# A helical minibinder against an Ancylobacter carrier domain

## The target and its site

The target was a carrier domain-containing protein from Ancylobacter, and the sequence used may represent just one of its domains.

Target sequence: MLPTHTAVTEWMLQYIASTLELDRSAVALDARFDSYGLDSLEVAVMVGLLEDEFSLEMMEEEKQAVPSIEGIVVALVNGGKVQEG

The starting design was a minibinder of 93 residues: GEEEEEEEEEEEAVRRLLKRLRKLLKKALRFRHRNRKRLSPDAQAKLYSAIVALYLIHRRVKRNADGVSDELAEEAERIYEGAEEVLEEAKAQ

Here is the predicted structure of the unmutated complex.
């Protein structure tokens, strides 16, 4: 029932790639969002759409994670909202 | 039955609305991202507000997908059209 680590990671990778018109290979899982030039509005909207996509409710601590795909996904796993794997 | 067909048509209409909202939302985000250095503060503020409005209405429609009222659908259309207008004005700068 919980979304998998892989599904959430893939969704965020695809979101950033499509939104910024980047090759998937240009999106590194550990790159900080601001390294792509994403600002706080862009990140807030992406996170909100992630919540809606996977029926998640992120806690403030999870939103304050390292601001990268990997950081968000790890925080969600630690919060019991995403399955390891 | 006829009730099942109407329900499926309504679900499809909601999916189309969400797709339209999401497409414009991403288009507005992409445009703002690409043009952030050249856009006037006024244009940036208008785009910010339009993006927030699109995001919030998309969220409301999605969370009420099993029963989108006429009022909610009309509000979504107004927000969509307003955001389109803001985006077109910003492109003309």
């Amino acid at each position: 029932m919980l979304p998998t680590h892989t599904a959430v990671t893939e969704w965020m990778l695809q979101y950033i790639a499509s939104t910024l018109e980047l090759d998937r290979s240009a999106v590194a899982l550990d790159a900080r969002f601001d390294s792509y030039g994403l600002d706080s509005l862009e990140v807030a909207v992406m996170v909100g759409l992630l919540e809606d996509e996977f029926s998640l409710e992120m806690m403030e601590e999870e939103k304050q994670a390292v601001p990268s795909i990997e950081g968000i996904v790890v925080a969600l796993v630690n919060g019991g909202k995403v399955q390891e794997g | 039955g006829e009730e099942e067909e109407e329900e499926e048509e309504e679900e499809e209409a909601v999916r189309r609305l969400l797709k339209r909202l999401r497409k414009l939302l991403k288009k507005a985000l992409r445009f703002r991202h690409r043009n952030r250095k050249r856009l006037s503060p006024d244009a940036q503020a208008k785009l910010y507000s339009a993006i927030v409005a699109l995001y919030l209405i998309h969220r409301r429609v999605k969370r009420n997908a099993d029963g989108v009222s006429d009022e909610l659908a009309e509000e979504a259309e107004r927000i969509y059209e307003g955001a389109e207008e803001v985006l077109e004005e910003a492109k003309a700068q």

On the target, helical residues L41, V45, G48 and L49 formed a hydrophobic face, flanked by the acidic E42, E51 and D52. Beside it lay a loop containing G37, L38 and D39, and a rim formed by Y15 and the stretch from S18 to E21. The binder's helix 1 ran mainly along the rim and loop, while its helix 2 covered the hydrophobic face.

All structures were modeled, and the effects on binding are computed estimates that no experiment has tested. Each step made one or two swaps in the parent sequence, meaning the best design up to that point.

## Helix 2 and the target's helical face

In step 1, the K62H variant was scored against the parent sequence, and its predicted binding was judged better. The binder's lysine in helix 2 had rested against target D52. Histidine kept that contact and added a hydrogen bond to the backbone of D52, suggesting that a compact polar ring suited this edge better than a long, flexible chain. The swap was carried forward.

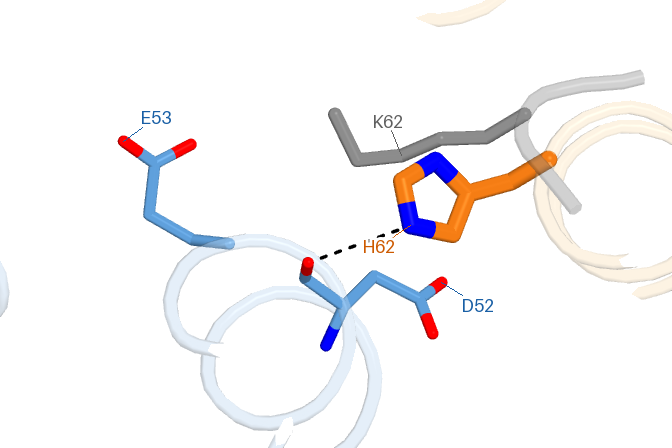
K62H beside target D52 and E53, with the old side chain in gray, the new one in orange and target residues in blue. These views use one predicted model apiece and draw its polar contacts as dashes; the discussion ignores those that don't recur across predictions.

Relative to the new parent sequence, I51F in step 2 made the modeled interaction much weaker. Isoleucine in helix 2 had leaned on target L41. Phenylalanine touched both L41 and V45, and binder R30 gained contact with target T19, so the contacts alone did not explain the decline. The ring may have been too bulky for the helices to settle closely together.

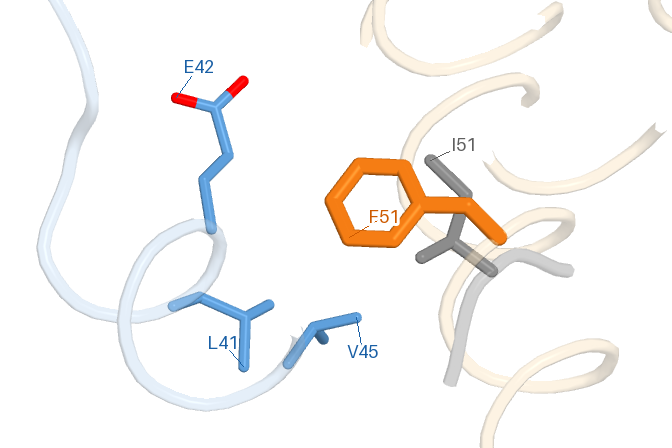
I51F with target L41, E42 and V45.

Step 3 paired R36Y with R63K, and the variant's predicted affinity was about the same as that of the parent sequence. Neither arginine nor tyrosine at binder position 36, in helix 1, engaged the target steadily. In helix 2, R63 had only grazed target D52, and lysine made no lasting contact. Little was apparently at stake at either position, and neither swap was kept.

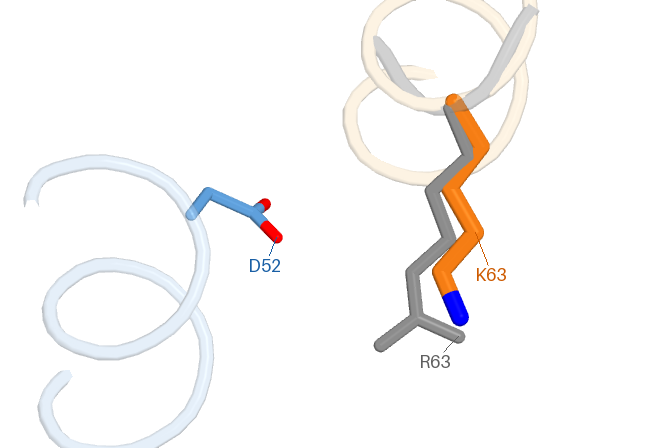
R63K near target D52.

In step 4, the models gave reason to expect that R34K with Y55F made binding stronger. Lysine in helix 1 preserved the arginine's salt bridge to target E21. Binder Y55 had lain against target V45 and G48, and phenylalanine reached L49 as well. Binder R36 also gained a hydrogen bond to the backbone of target G37. Removing a hydroxyl plausibly suited the nonpolar face, although the two contributions could not be separated. Both swaps joined the parent sequence.

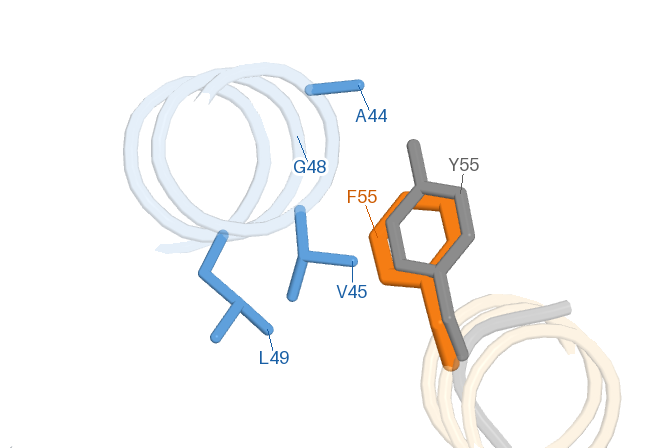
Y55F with target A44, V45, G48 and L49.

## The acidic loop and the hydrophobic face

The R32Y and R36K variant of step 5 was predicted to bind better than the parent sequence. Binder R32, in helix 1, had formed a salt bridge with target D39 and touched L41. Tyrosine hydrogen-bonded to D39 and lay against D39, L41 and E42. Lysine at position 36 retained the arginine's bond to the target G37 backbone and its salt bridges to D39 and E42.

Elsewhere, binder H33 gained a hydrogen bond to the backbone of target Y36, while binder L29 loosened from target E42 and binder R30 lost its polar links to T19 and E21. The tyrosine's combination of a broad ring and a hydrogen-bonding tip was a plausible, though unisolated, source of the gain. Both swaps were carried forward.

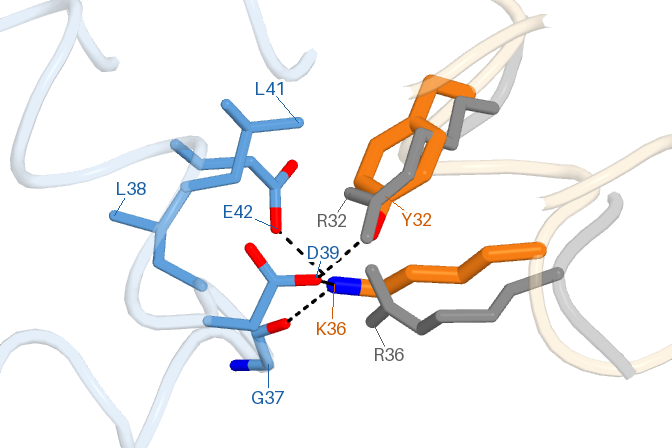
R32Y and R36K with target G37, L38, D39, L41 and E42.

In step 6, K36R with H62F made the modeled interaction neither stronger nor weaker. Arginine kept the lysine's polar contacts and also rested on target D39. Phenylalanine stayed against target D52 without the backbone hydrogen bond, and binder L25 lost touch with target L49. A ring at position 62 may therefore have mattered more than that bond. The parent sequence was retained.

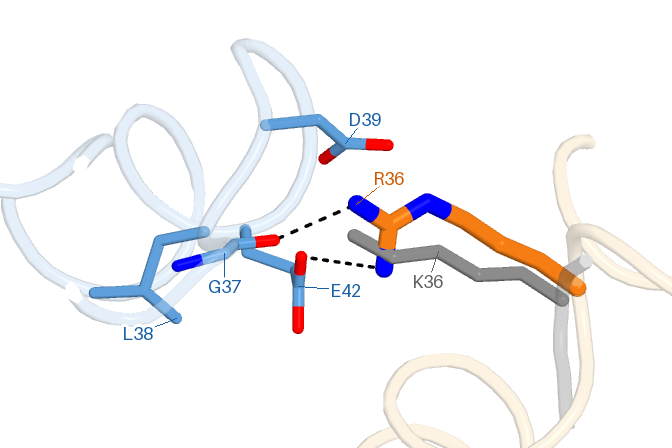
K36R with target G37, L38, D39 and E42.

With Y48F and I51Q, both in helix 2, predicted affinity in step 7 was lower than that of the parent sequence. Phenylalanine maintained the tyrosine's contact with target L41, whereas glutamine gave up the isoleucine's. Binder F55 lost target V45 and binder H62 lost its backbone bond, although binder L29 gained contact with V45. A polar amide facing a leucine seemed the likelier cause, but the swaps were tested only together.

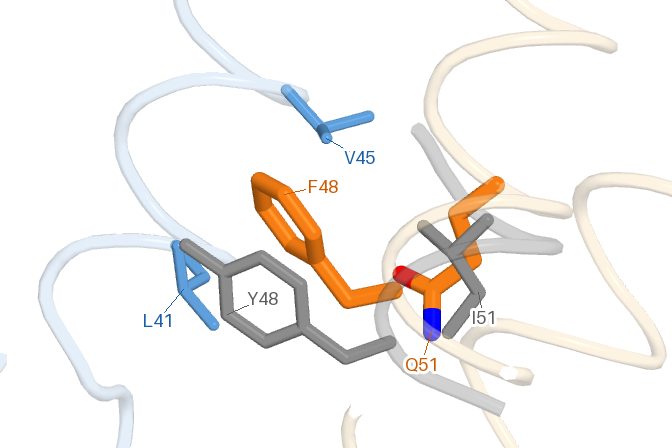
Y48F and I51Q with target L41 and V45.

Step 8 combined K26Y and K36R, and binding was expected to stay about level. In helix 1, the hydrogen bond from K26 to target S18 gave way to contact between the new tyrosine and target Y15, and binder R30 lost its bond to the S18 backbone. Arginine at position 36 behaved as in step 6. Aromatic contact may have offset the lost polar bonds, but neither swap was adopted.

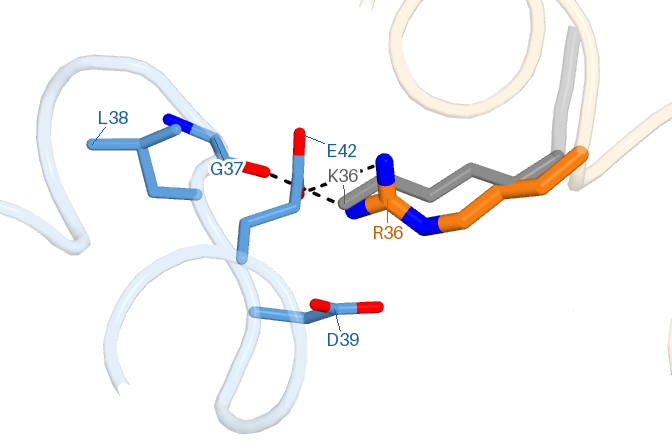
K36R beside target G37, L38, D39 and E42.

When the I51K and F55E variant of step 9 was scored, its predicted binding was judged far worse. The original side chains had covered target L41, V45, G48 and L49. The variant could not be placed on the target with confidence, so its contacts were unknown. Burying charges against that nonpolar face would probably have been costly, and the glutamate may also have been repelled by target E51 and D52.

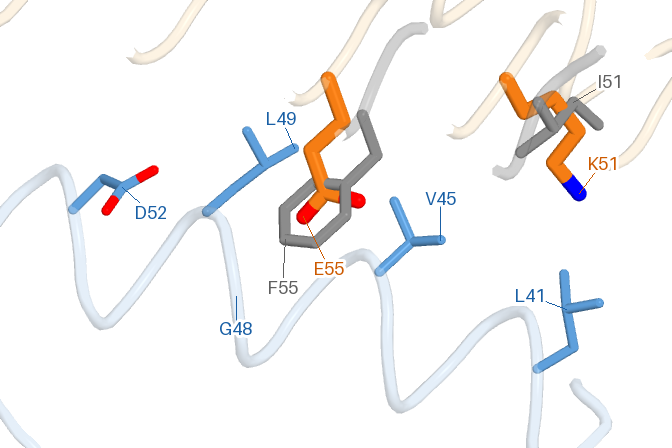
I51K and F55E with target L41, V45, G48, L49 and D52.

## The rim and the adjoining loop

Relative to the parent sequence, R30Y with I51G in step 10 made the computed interaction much weaker. Binder R30, in helix 1, had bonded to the backbone of target S18 and touched T19, whereas tyrosine lay against L20 and E21. Glycine left position 51 without a steady partner. The salt bridge from binder K34 to target E21 and the backbone bond of binder H62 also disappeared. Glycine removes hydrophobic surface and tends to destabilize helices, which made it a reasonable but unproven suspect.

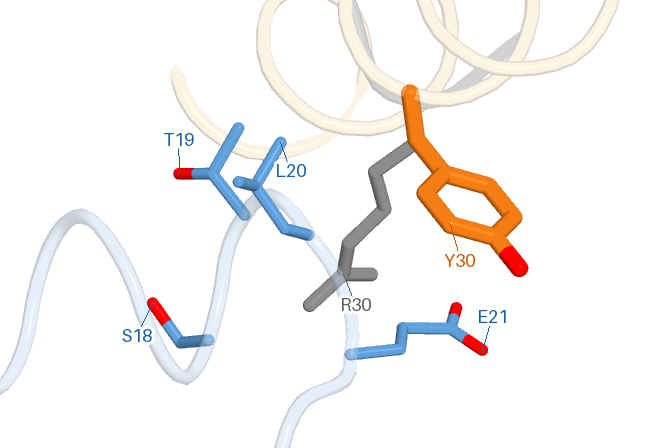
R30Y with target S18, T19, L20 and E21.

For R30L with K34G in step 11, modeled affinity seemed about the same as that of the parent sequence, which stayed in place. Leucine moved from the arginine's partners to target L20 and E21, and glycine abolished the lysine's salt bridge to E21. These polar rim contacts therefore appeared replaceable. Because leucine made much the same shift as tyrosine had, the result also pointed toward I51G as the trouble in step 10.

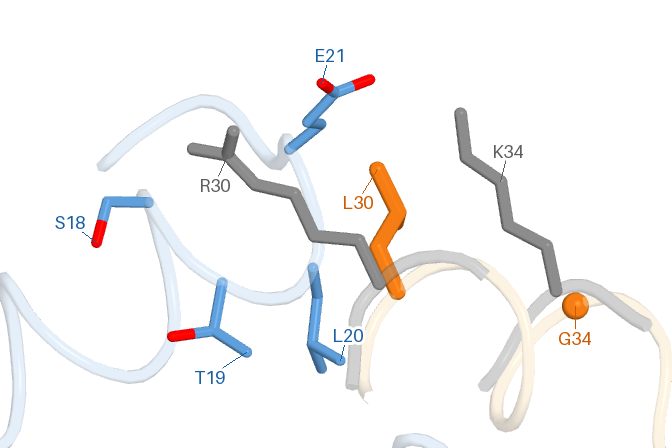
R30L and K34G with target S18, T19, L20 and E21.

In step 12, there was reason to expect that Y32L with Y48T made binding much weaker. Leucine lost the tyrosine's hold on target D39 and E42 and only brushed L41, while threonine at position 48 still touched L41. Binder H33 and K36 lost their backbone bonds to target Y36 and G37, and binder R30 exchanged its contact with target T19 for a salt bridge to E21. The pattern suggested that Y32 had helped seat helix 1 against the loop, though Y48T could have contributed.

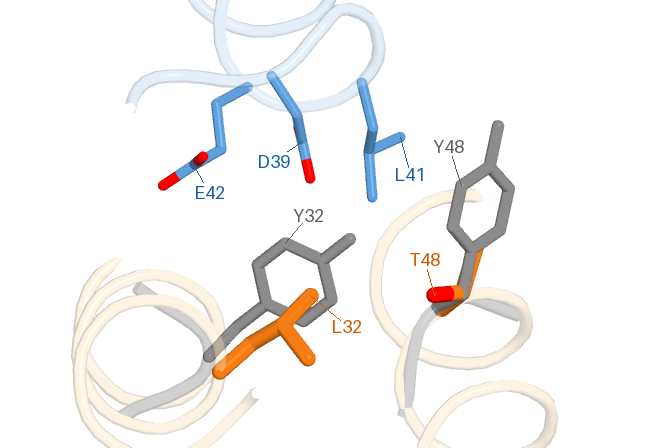
Y32L and Y48T with target D39, L41 and E42.

Step 13 tested H33L alone, and its predicted binding was judged far worse. The histidine in helix 1 had nestled among target L20, G37, L38 and E42, hydrogen-bonding to E42 and to the backbone of target Y36. The models found no reliable placement for the leucine variant, which left the explanation uncertain. Leucine offered neither a flat ring nor hydrogen-bonding atoms, and the pocket may have needed both.

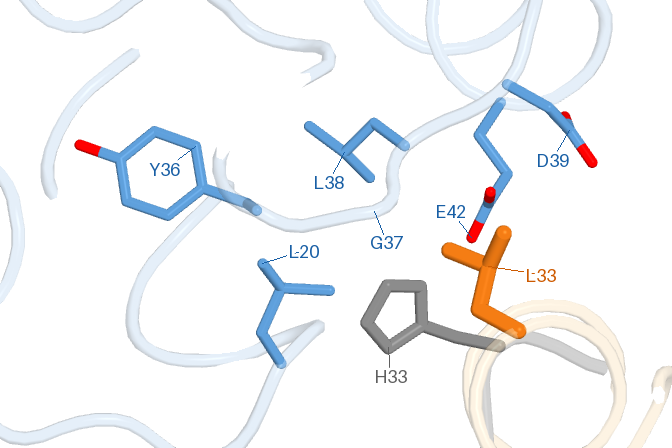
H33L, with the variant laid onto the earlier design's pose, among target L20, Y36, G37, L38, D39 and E42.

In step 14, K26E with L29F, both in helix 1, made the modeled interaction much weaker. Glutamate lost the lysine's bond to target S18. L29 had lightly skimmed target Y15, T19, E42 and V45, and phenylalanine pressed against all of them. Binder R30 again traded target T19 for E21, and binder H62 lost its backbone bond. Crowding by the ring or added negative charge near an acidic target could each have been responsible.

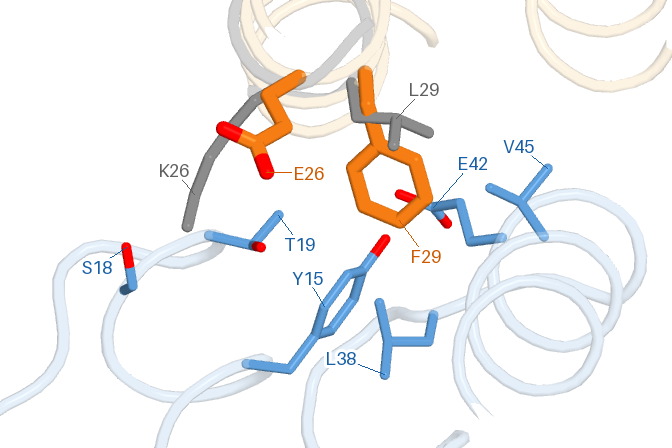
K26E and L29F with target Y15, S18, T19, L38, E42 and V45.

## The hydrophobic face and its borders

The predicted affinity of the F55M variant in step 15 was lower than that of the parent sequence. Phenylalanine had spanned target V45, G48 and L49, but methionine reached only V45. Binder H58 picked up contact with L49, while binder R63 lost a salt bridge to target D52. Hydrophobicity alone seemed insufficient, perhaps because a flat ring could better cover the shallow surface over target G48.

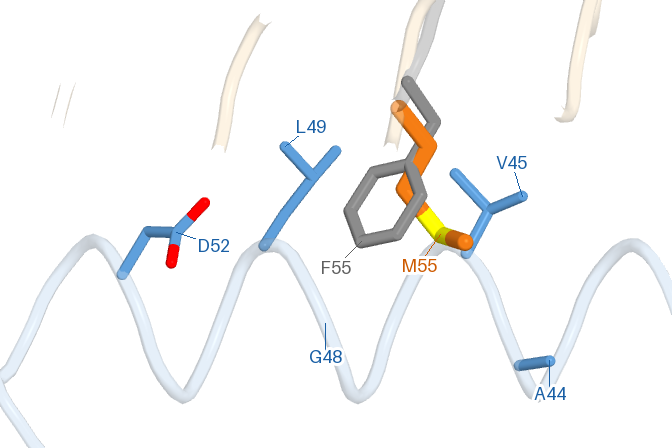
F55M with target A44, V45, G48, L49 and D52.

In step 16, H33F was expected to make binding weaker. Phenylalanine still occupied the pocket, touching target L20, Y36, G37 and L38, but it lost contact with E42 and made none of the histidine's hydrogen bonds. The decline was smaller than with leucine, consistent with a ring supplying the fit and histidine's nitrogens adding the polar anchoring.

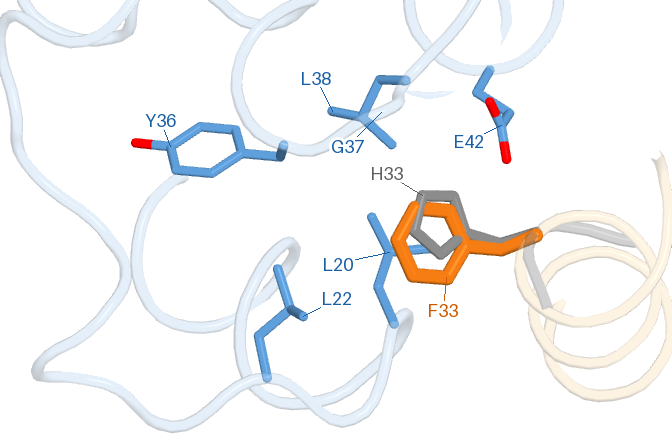
H33F with target L20, L22, Y36, G37, L38 and E42.

The L25W and K26P variant of step 17 was predicted to bind far worse than the parent sequence. Tryptophan extended the leucine's contact with target L49 to V45, while proline lost the bond to S18. Binder R30 gained polar links to target T19 and E21, but binder H33, R59 and H62 lost backbone bonds to target Y36, G48 and D52, respectively. Such widespread changes suggested a shifted fit, whether from proline distorting helix 1 or from the tryptophan's bulk.

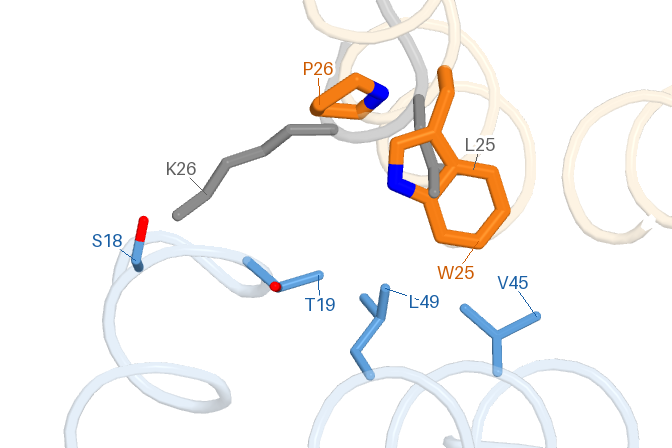
L25W and K26P with target S18, T19, V45 and L49.

Relative to the parent sequence, K36Y with Y48S in step 18 made the computed interaction neither stronger nor weaker. Tyrosine abandoned the lysine's links to target G37, D39 and E42. Serine barely reached target L41, on which Y48 had rested, and binder I51 also lost its contact there. The contacts did not explain why these losses were tolerated, but the result made Y32L the likelier liability in step 12. Neither swap was kept.

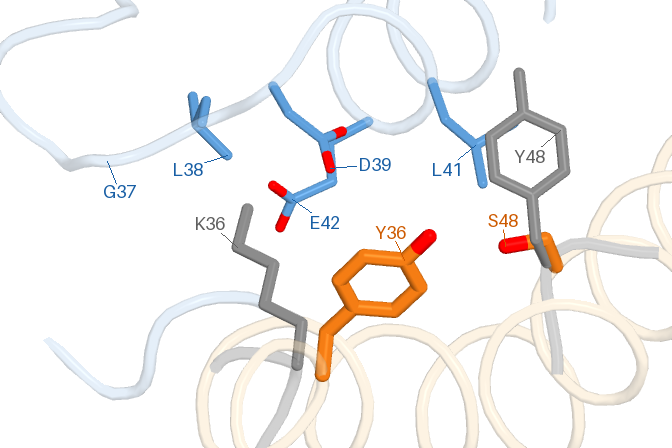
K36Y and Y48S with target G37, L38, D39, L41 and E42.

## What the target asked of a binder

The best design overall came from step 5 and carried R32Y, R34K, R36K, Y55F and K62H. It was predicted to bind far better than the starting design, with a confidently modeled interface.

Final sequence: GEEEEEEEEEEEAVRRLLKRLRKLLKKALRFYHKNKKRLSPDAQAKLYSAIVALFLIHRRVHRNADGVSDELAEEAERIYEGAEEVLEEAKAQ

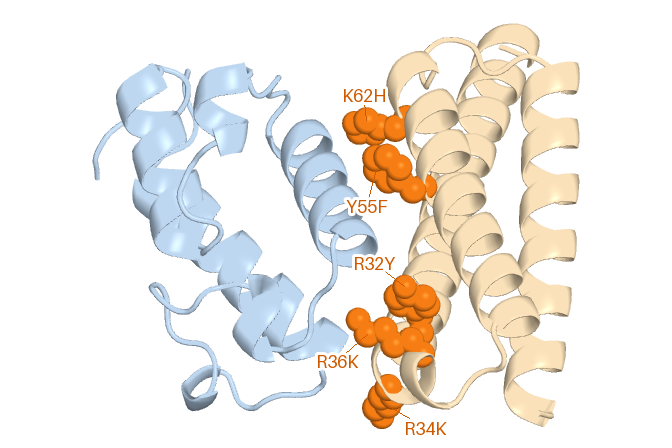
The final complex, with the target in pale blue, the binder in pale orange and side chains that differ from the start as orange spheres.

The predictions favored histidine at binder position 33, filling the pocket by target L20 and L38 while bonding to E42 and the loop backbone. On the hydrophobic face, they favored phenylalanine at position 55 and a moderately sized aliphatic residue, isoleucine, at 51. Tyrosine at 32, spanning target D39 and L41, also appeared valuable, although it was never tested alone. Near the acidic target E51 and D52, histidine at binder position 62 was preferred to lysine, alongside the salt bridges of binder R59 and R63. Binder positions 30, 34, 36 and 48 were more forgiving, at least in certain pairings.

The predictions argued against nonpolar replacements for binder H33, a large ring at 51 and methionine at 55. With less certainty, because the swaps came in pairs, they disfavored polar or charged groups against the hydrophobic face, glycine at 51, extra bulk at 25 or 29, and glutamate or proline at 26. Overall, they favored side chains that matched the local shape and polarity over those that merely touched more of the target.